Client: The target is a winged helix DNA-binding domain-containing protein.

Target sequence: MFSCEFPKMSHPSKDLDTLIHPPLGFSLIAALCNLEDVDLRFLADLLEVGDSILSQTLAAMRDAGLVEVHEESAGRRNRTWVGVTDEGRRAFNRHVEALREIIASGT

Starting minibinder sequence: SEAIAIAAFFIVKLGRLLPKIRRDIEEVRRTGDNEEGQINLAPLRATRLAIRRLLERLRNIPGSDRERRALRRQLRRTERLIREIRRVRRANAQ

Folding the sequences together gives this model.
């Protein structure tokens, strides 16, 4: 239990913990925060995950407003592009800052 | 800042991705045949672009020299793999 002066004890609030806390969620947002729109296959290769799991995670993040997904039909093939939203970037930054605070306050 | 943390993440992931791609290239060279279609340049080109953009972002961030150096190493590795694939493709296009 975390018990310092606790403004944050208050909110279960960061439902984003369930999306960014898992290693895949963290990795996905981290990748997208420094890249402009990337295709889905690049993400799957970089993150070493199957298309099915990646698609499920992206759908959840899209529903939470953290990413946007758009499809491009070019020459009879579909390309799916993913980008991080401003909300997604802010959520990731908050998560990283929370981790830094934990490390810095290791006393 | 968060850019340094993201760079560290990418360095780790690329360190695993690029050797995997190299193994795929070697397998194609040994078999002379591509079981999963062809060795694809697209992932490597995406990787090269991602590294270049990350280096640009870090350029103005103090304390990022270590990460930039590591990323430049990964960029060189990526470019070598691109050249290797092109060489294999030319050999097979006869």
């Amino acid at each position: 239990m975390f018990s310092c002066e606790f403004p944050k004890m208050s909110h279960p609030s960061k439902d984003l913990d369930t999306l960014i806390h898992p290693p895949l969620g963290f990795s996905l947002i981290a990748a997208l925060c420094n890249l402009e729109d990337v295709d889905l296959r690049f993400l799957a290769d970089l993150l070493e995950v199957g298309d099915s799991i990646l698609s499920q995670t992206l759908a959840a993040m899209r529903d939470a407003g953290l990413v946007e997904v758009h499809e491009e039909s070019a020459g009879r093939r579909n390309r799916t592009w993913v980008g991080v939203t401003d909300e997604g970037r802010r959520a990731f930054n908050r998560h990283v800052e929370a981790l830094r605070e934990i490390i810095a306050s290791g006393t | 800042s968060e850019a340094i943390a993201i760079a560290a993440f990418f360095i780790v992931k690329l360190g695993r991705l690029l050797p995997k791609i190299r193994r795929d290239i070697e397998e194609v060279r040994r078999t002379g045949d591509n079981e999963e279609g062809q060795i694809n340049l697209a992932p490597l080109r995406a990787t090269r672009l991602a590294i270049r953009r990350l280096l640009e972002r870090l350029r103005n961030i103090p304390g990022s020299d270590r990460e930039r150096r590591a990323l430049r190493r990964q960029l060189r590795r990526t470019e070598r793999l691109i050249r290797e694939i092109r060489r294999v493709r030319r050999a097979n296009a006869q």

Consultant: All structures and effects discussed here are unverified predictions from a structural model, not measurements.

Client: How does the S1E/R57Y design bind compared with the start?

Consultant: It is predicted to bind more weakly. The binder's first residue becomes acidic, and an aromatic ring replaces a positive charge in helix 2. Neither design has a reliable placement on the target, so contacts cannot explain the loss.

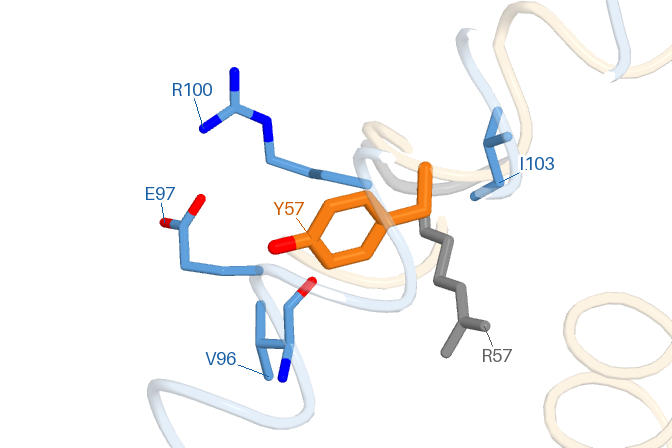
R57Y near target Val96, Glu97, Arg100 and Ile103 (blue), with the old side chain (gray) overlaid on the new (orange). Each close-up shows one of several predicted models, with close polar atoms joined by dashes; the text counts only contacts that most of the models share.

Client: Which direction does binding move with E2R?

Consultant: Downward, in the prediction. This reverses a charge at the beginning of binder helix 1, where acidic residues generally stabilize a helix. That could matter, but how the binder docks remains uncertain.

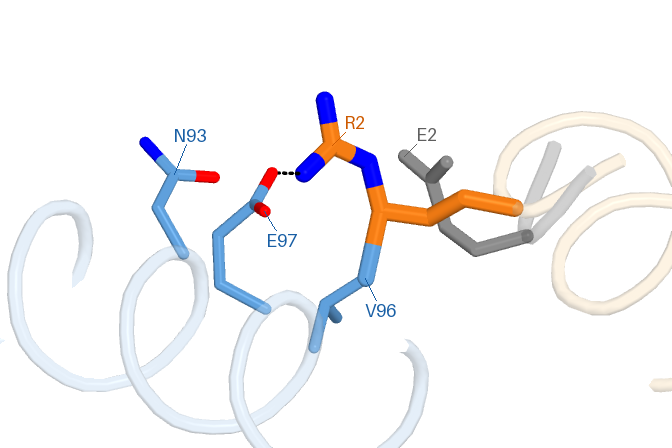
E2R, old binder overlaid on the new pose, near target Asn93, Val96 and Glu97.

Client: What's the binding outcome of I6L?

Consultant: A predicted reduction. Leucine keeps this helix 1 position hydrophobic while changing its branching, and there is no trustworthy docking to show why that hurts.

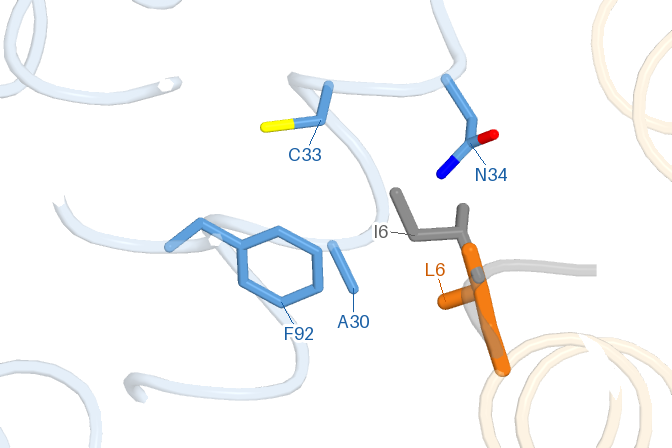
I6L with target Ala30, Cys33, Asn34 and Phe92.

Client: Is I6A/A50T worth synthesizing if my goal is tighter binding?

Consultant: No, it is expected to bind worse than the start. It shrinks a helix 1 side chain and adds a branched, polar one to helix 2. With the interface unresolved, neither can be singled out.

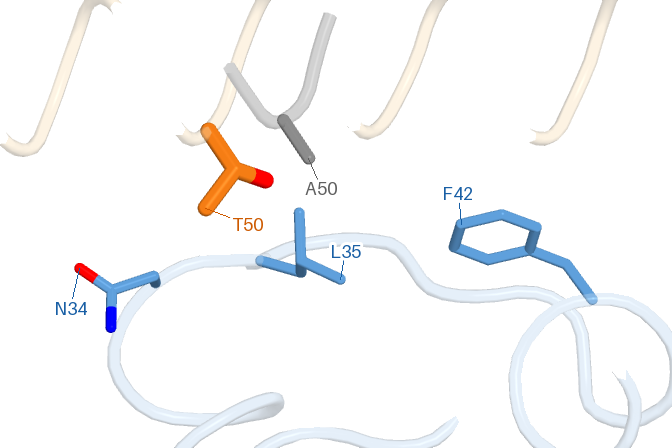
A50T with target Asn34, Leu35 and Phe42.

Client: How does E2L compare with the start?

Consultant: Its modelled binding is weaker. A hydrophobic side chain at binder position 2 is not enough to give this design a definite position on the target.

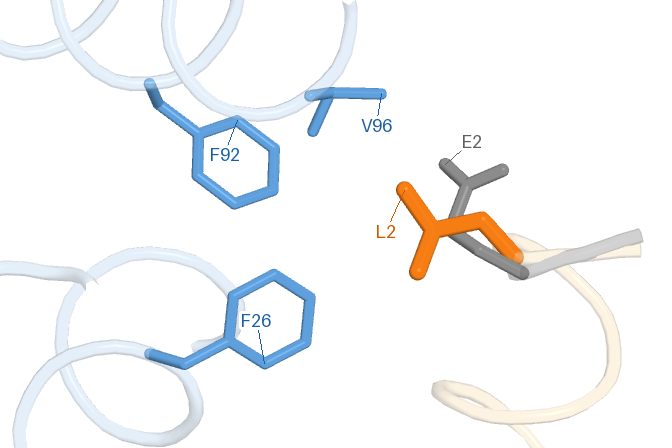
E2L, old binder overlaid on the new pose, near target Phe26, Phe92 and Val96.

Client: Which way does F9H/R16Y move binding?

Consultant: Downward, as computed. Helix 1 trades a hydrophobic ring for a more polar one and loses a positive charge. No dependable contacts explain the result, and the start remains the best design so far.

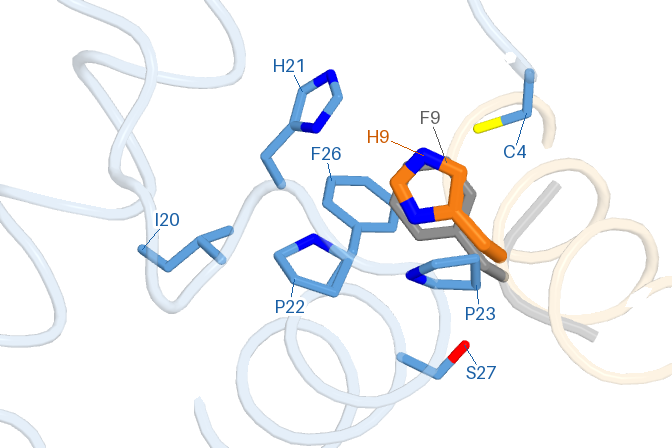
F9H, old binder overlaid on the new pose, near target residues including His21, Pro23, Phe26 and Ser27.

Client: What's the outcome of R53N/R57N?

Consultant: A predicted improvement, making this the best design so far. The binder now docks convincingly, with both new helix 2 asparagines just brushing target Asn34. Short, neutral amides may fit there better than two long, positive arginines, although their separate contributions are unknown. Both carry forward.

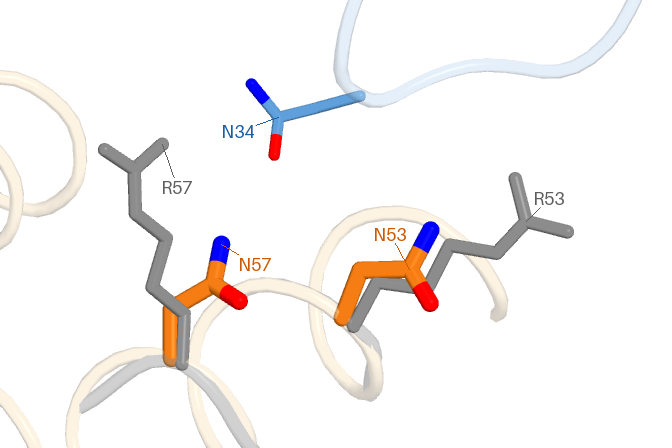
R53N/R57N, old binder overlaid on the new pose, beside target Asn34.

Client: Is adding F10L worthwhile for tighter binding?

Consultant: No, it is predicted to bind worse. Binder Phe10, in helix 1, rests against target Ala31 and Asn34, whereas the leucine design loses its clear placement. The larger, flat ring probably covers this patch better.

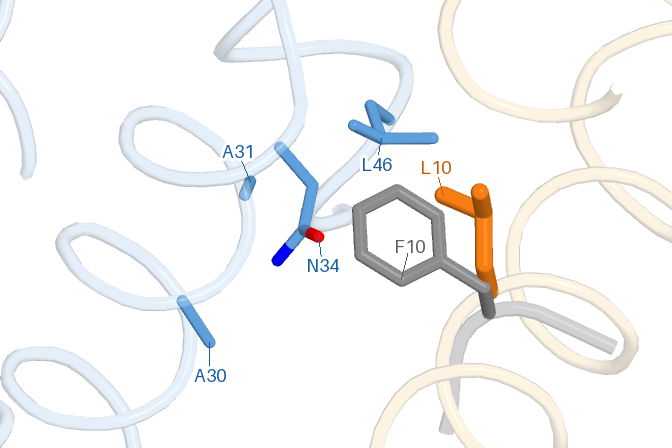
F10L with target Ala30, Ala31, Asn34 and Leu46.

Client: How does L49P/L54M compare with the best design so far?

Consultant: It binds more weakly in the model. Binder Leu49 lies against target Glu36, and binder Leu54 grazes target Asn34. After the replacements, the docking is uncertain. Proline may disrupt helix 2 because it cannot donate a backbone hydrogen bond, but the methionine could also contribute.

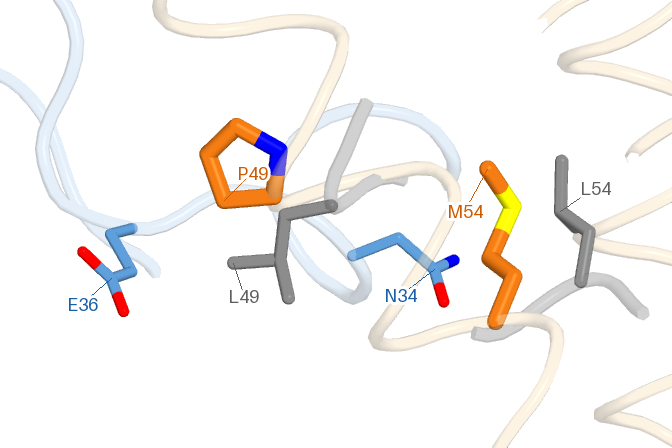
L49P/L54M with target Asn34 and Glu36.

Client: Which direction does binding take with R16H/L17I?

Consultant: Sharply downward, by prediction. In binder helix 1, Arg16 forms a salt bridge with target Glu48, while Leu17 sits against target Phe42, Asp45 and Leu46. The new design has no settled placement. Losing the charge or reshaping the hydrophobic contact could be responsible, and this pair alone cannot say which.

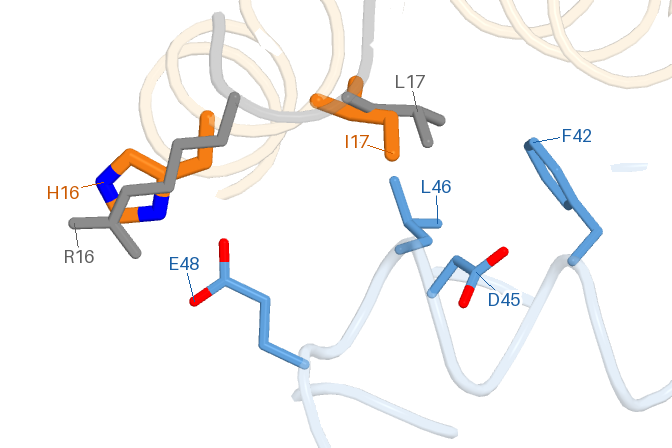
R16H/L17I with target Phe42, Asp45, Leu46 and Glu48.

Client: What does P43A do to binding?

Consultant: It gives a large predicted improvement and carries forward. Both proline and alanine touch target Phe42, so the benefit plausibly comes from a more regular helix 2. Elsewhere, binder Phe9 gains contact with target Leu47, and binder Lys20 with target Asp45, although that lysine also nears the positive target Arg41.

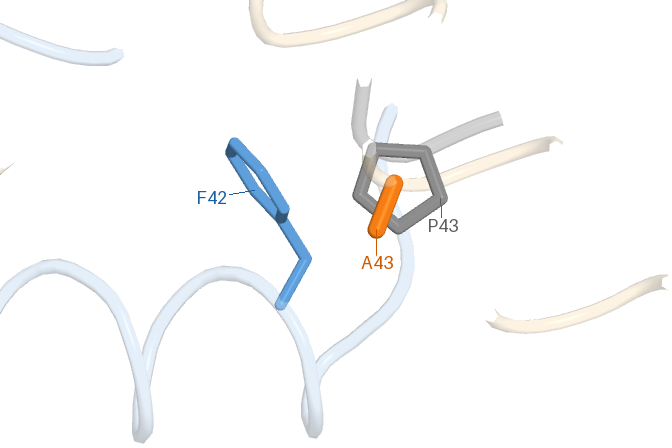
P43A beside target Phe42.

Client: Is E2I/A42D worth making?

Consultant: Yes, binding is expected to tighten, and this becomes the best design so far. Binder Ile2 keeps the contact with target Val96 but gives up a salt bridge to target Arg100. In helix 2, binder Asp42 pairs with target Arg79, where alanine has no consistent partner. Binder Glu35 also gains a hydrogen bond to the backbone of target Arg77, and binder Ala50 meets target Leu35. The new charge pair is an appealing explanation, but neither replacement is tested alone.

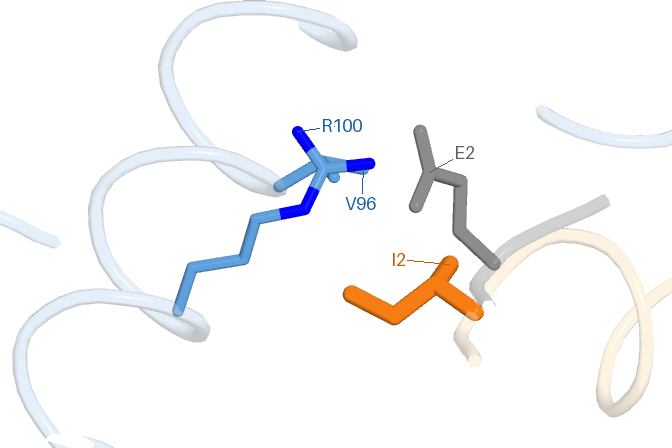
E2I with target Val96 and Arg100.

Client: How does the A46E design bind by comparison?

Consultant: Far more weakly, according to the prediction. Binder Ala46, in helix 2, sits against target Phe42. Glutamate keeps that contact, reaches target Val38 and hydrogen-bonds to the backbone of target Glu36, but also approaches that residue's negative charge. Binder Ala50 loses target Leu35 as well. Repulsion and crowding probably outweigh the added contacts.

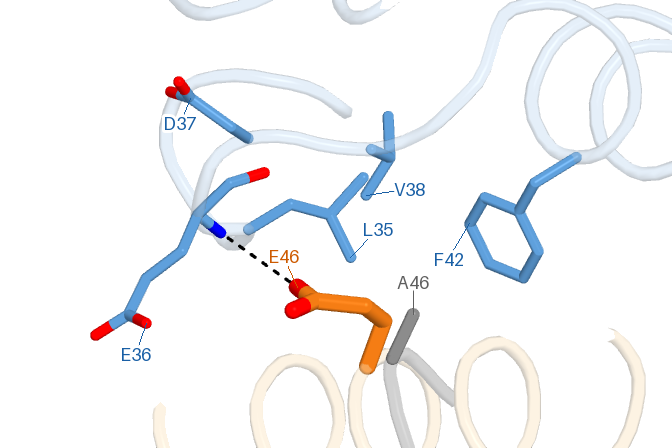
A46E with target Leu35, Glu36, Asp37, Val38 and Phe42.

Client: Where does binding go with I2W/E36D?

Consultant: It stays about flat in the model, so neither replacement is kept. Binder Trp2 spreads beyond target Val96 to Phe26, Leu99 and Arg100, and binder Phe10 gains target Asn34. In helix 2, shortening binder Glu36 preserves its salt bridge to target Arg77 but loses the one to Arg41. These effects may cancel, or each may be small.

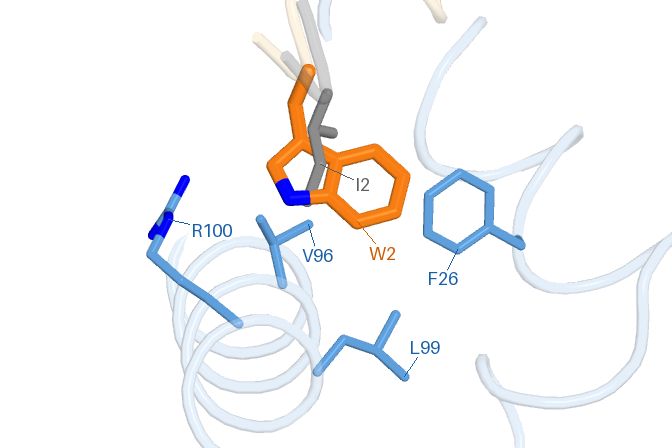
I2W with target Phe26, Val96, Leu99 and Arg100.

Client: What's the binding outcome of A50L?

Consultant: A computed improvement, and it carries forward. From helix 2, alanine reaches only target Leu35, while leucine also reaches target Leu46, apparently filling hydrophobic space. Binder Phe10 gains contact with target Leu46 and binder Lys13 with target Glu48, though binder Leu17 loses target Phe42.

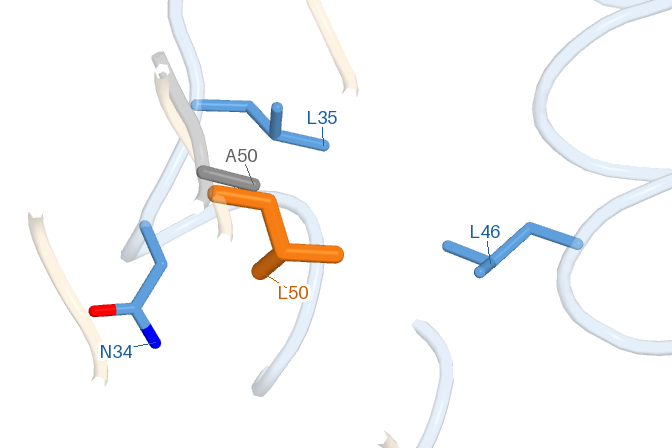
A50L with target Asn34, Leu35 and Leu46.

Client: Is R16H alone worth synthesizing for tighter binding?

Consultant: Probably not; predicted binding is about the same, so arginine stays. Histidine still lies against target Glu48, with a hydrogen bond in place of the salt bridge. This tolerance points toward L17I as the main problem in R16H/L17I, although the surrounding design now differs.

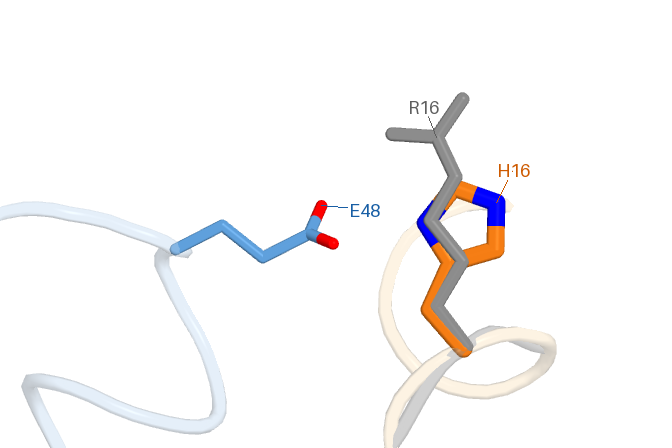
R16H beside target Glu48.

Client: How does K13L/L50T compare with the best design so far?

Consultant: Its predicted binding is much weaker. Replacing binder Lys13, in helix 1, exchanges a salt bridge with target Glu48 for contact with target Leu46. Binder Thr50 keeps target Leu35 but no longer reaches Leu46. Helix 1 also seems to shift, gaining contacts with target Ala31 and Asn34 while losing those with Val96, Phe26 and Leu47. Either replacement, or both, could drive the loss.

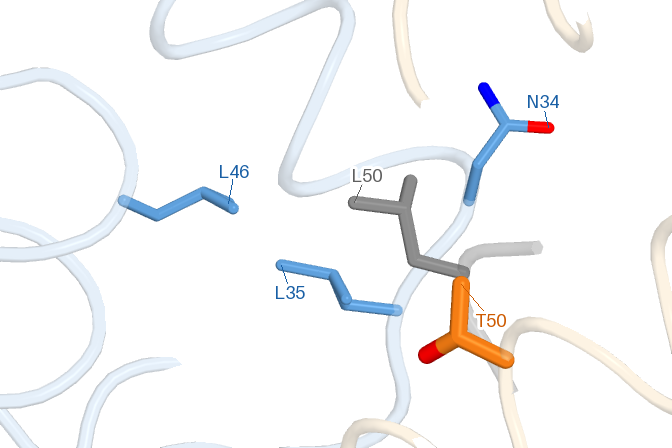
L50T with target Asn34, Leu35 and Leu46.

Client: Which direction does binding move with L49K/L50Y?

Consultant: Downward, as modelled. Binder Lys49 gains a salt bridge with target Glu36 but loses target Leu35. Binder Tyr50 touches target Ala31, Asn34 and Leu35, giving up Leu46. Binder Phe10 moves off target Ala30 and onto Ser27 and Leu47, while binder Phe9 loses Leu47. The bulky tyrosine may displace those rings, but its effect is not isolated from the lysine's.

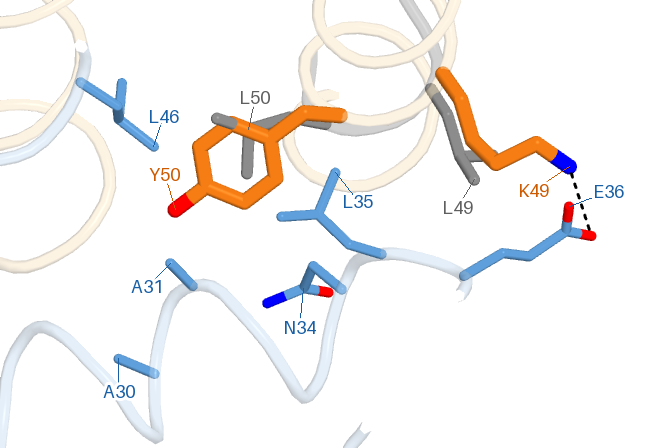
L49K/L50Y with target Ala30, Ala31, Asn34, Leu35, Glu36 and Leu46.

Client: Which design is best overall?

Consultant: The one carrying E2I/A42D/P43A/A50L/R53N/R57N. It has a confidently modelled interface and is predicted to bind far better than the start.

Final sequence: SIAIAIAAFFIVKLGRLLPKIRRDIEEVRRTGDNEEGQINLDALRATRLLIRNLLENLRNIPGSDRERRALRRQLRRTERLIREIRRVRRANAQ

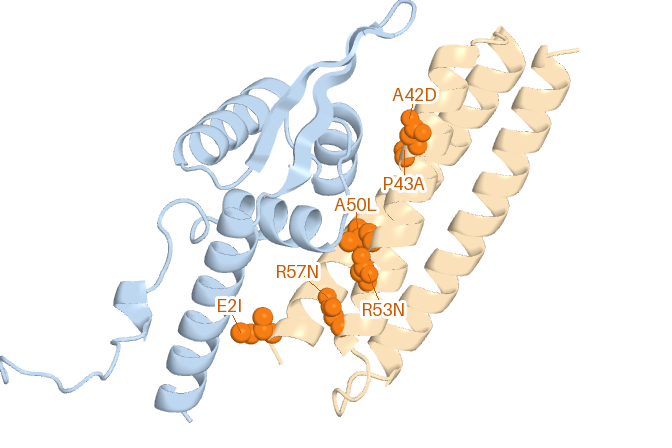
The final complex, with the target pale blue, the binder pale orange and side chains that differ from the start as orange spheres.

Client: What does this target want from a binder?

Consultant: The predictions favor two helices with a hydrophobic center and matched charges around it. On binder helix 1, Ile2 meets target Val96 and Ile6 meets target Phe26, while Phe9, Phe10 and Leu17 cover target Ala30, Ala31, Leu46 and Leu47. On binder helix 2, small alanines at 43 and 46 suit target Phe42, leucines at 49 and 50 suit target Leu35, and neutral asparagines at 53 and 57 hydrogen-bond to target Asn34.

Around that center, the binder's positive Lys13, Arg16 and Lys20 pair with target Glu48 and Asp45, with histidine tolerated at 16. Its acidic Asp24, Asp33, Glu35, Glu36 and Asp42 face target Arg41, Arg76, Arg77 and Arg79.

The predictions argue against proline within binder helix 2, glutamate at 46 and leucine at 10. Less certainly, because the evidence comes from paired replacements, they disfavor arginines at 53 and 57, isoleucine at 17, losing Lys13, and threonine or tyrosine at 50. They favor side chains that match the local space and charge over those that merely touch more of the target.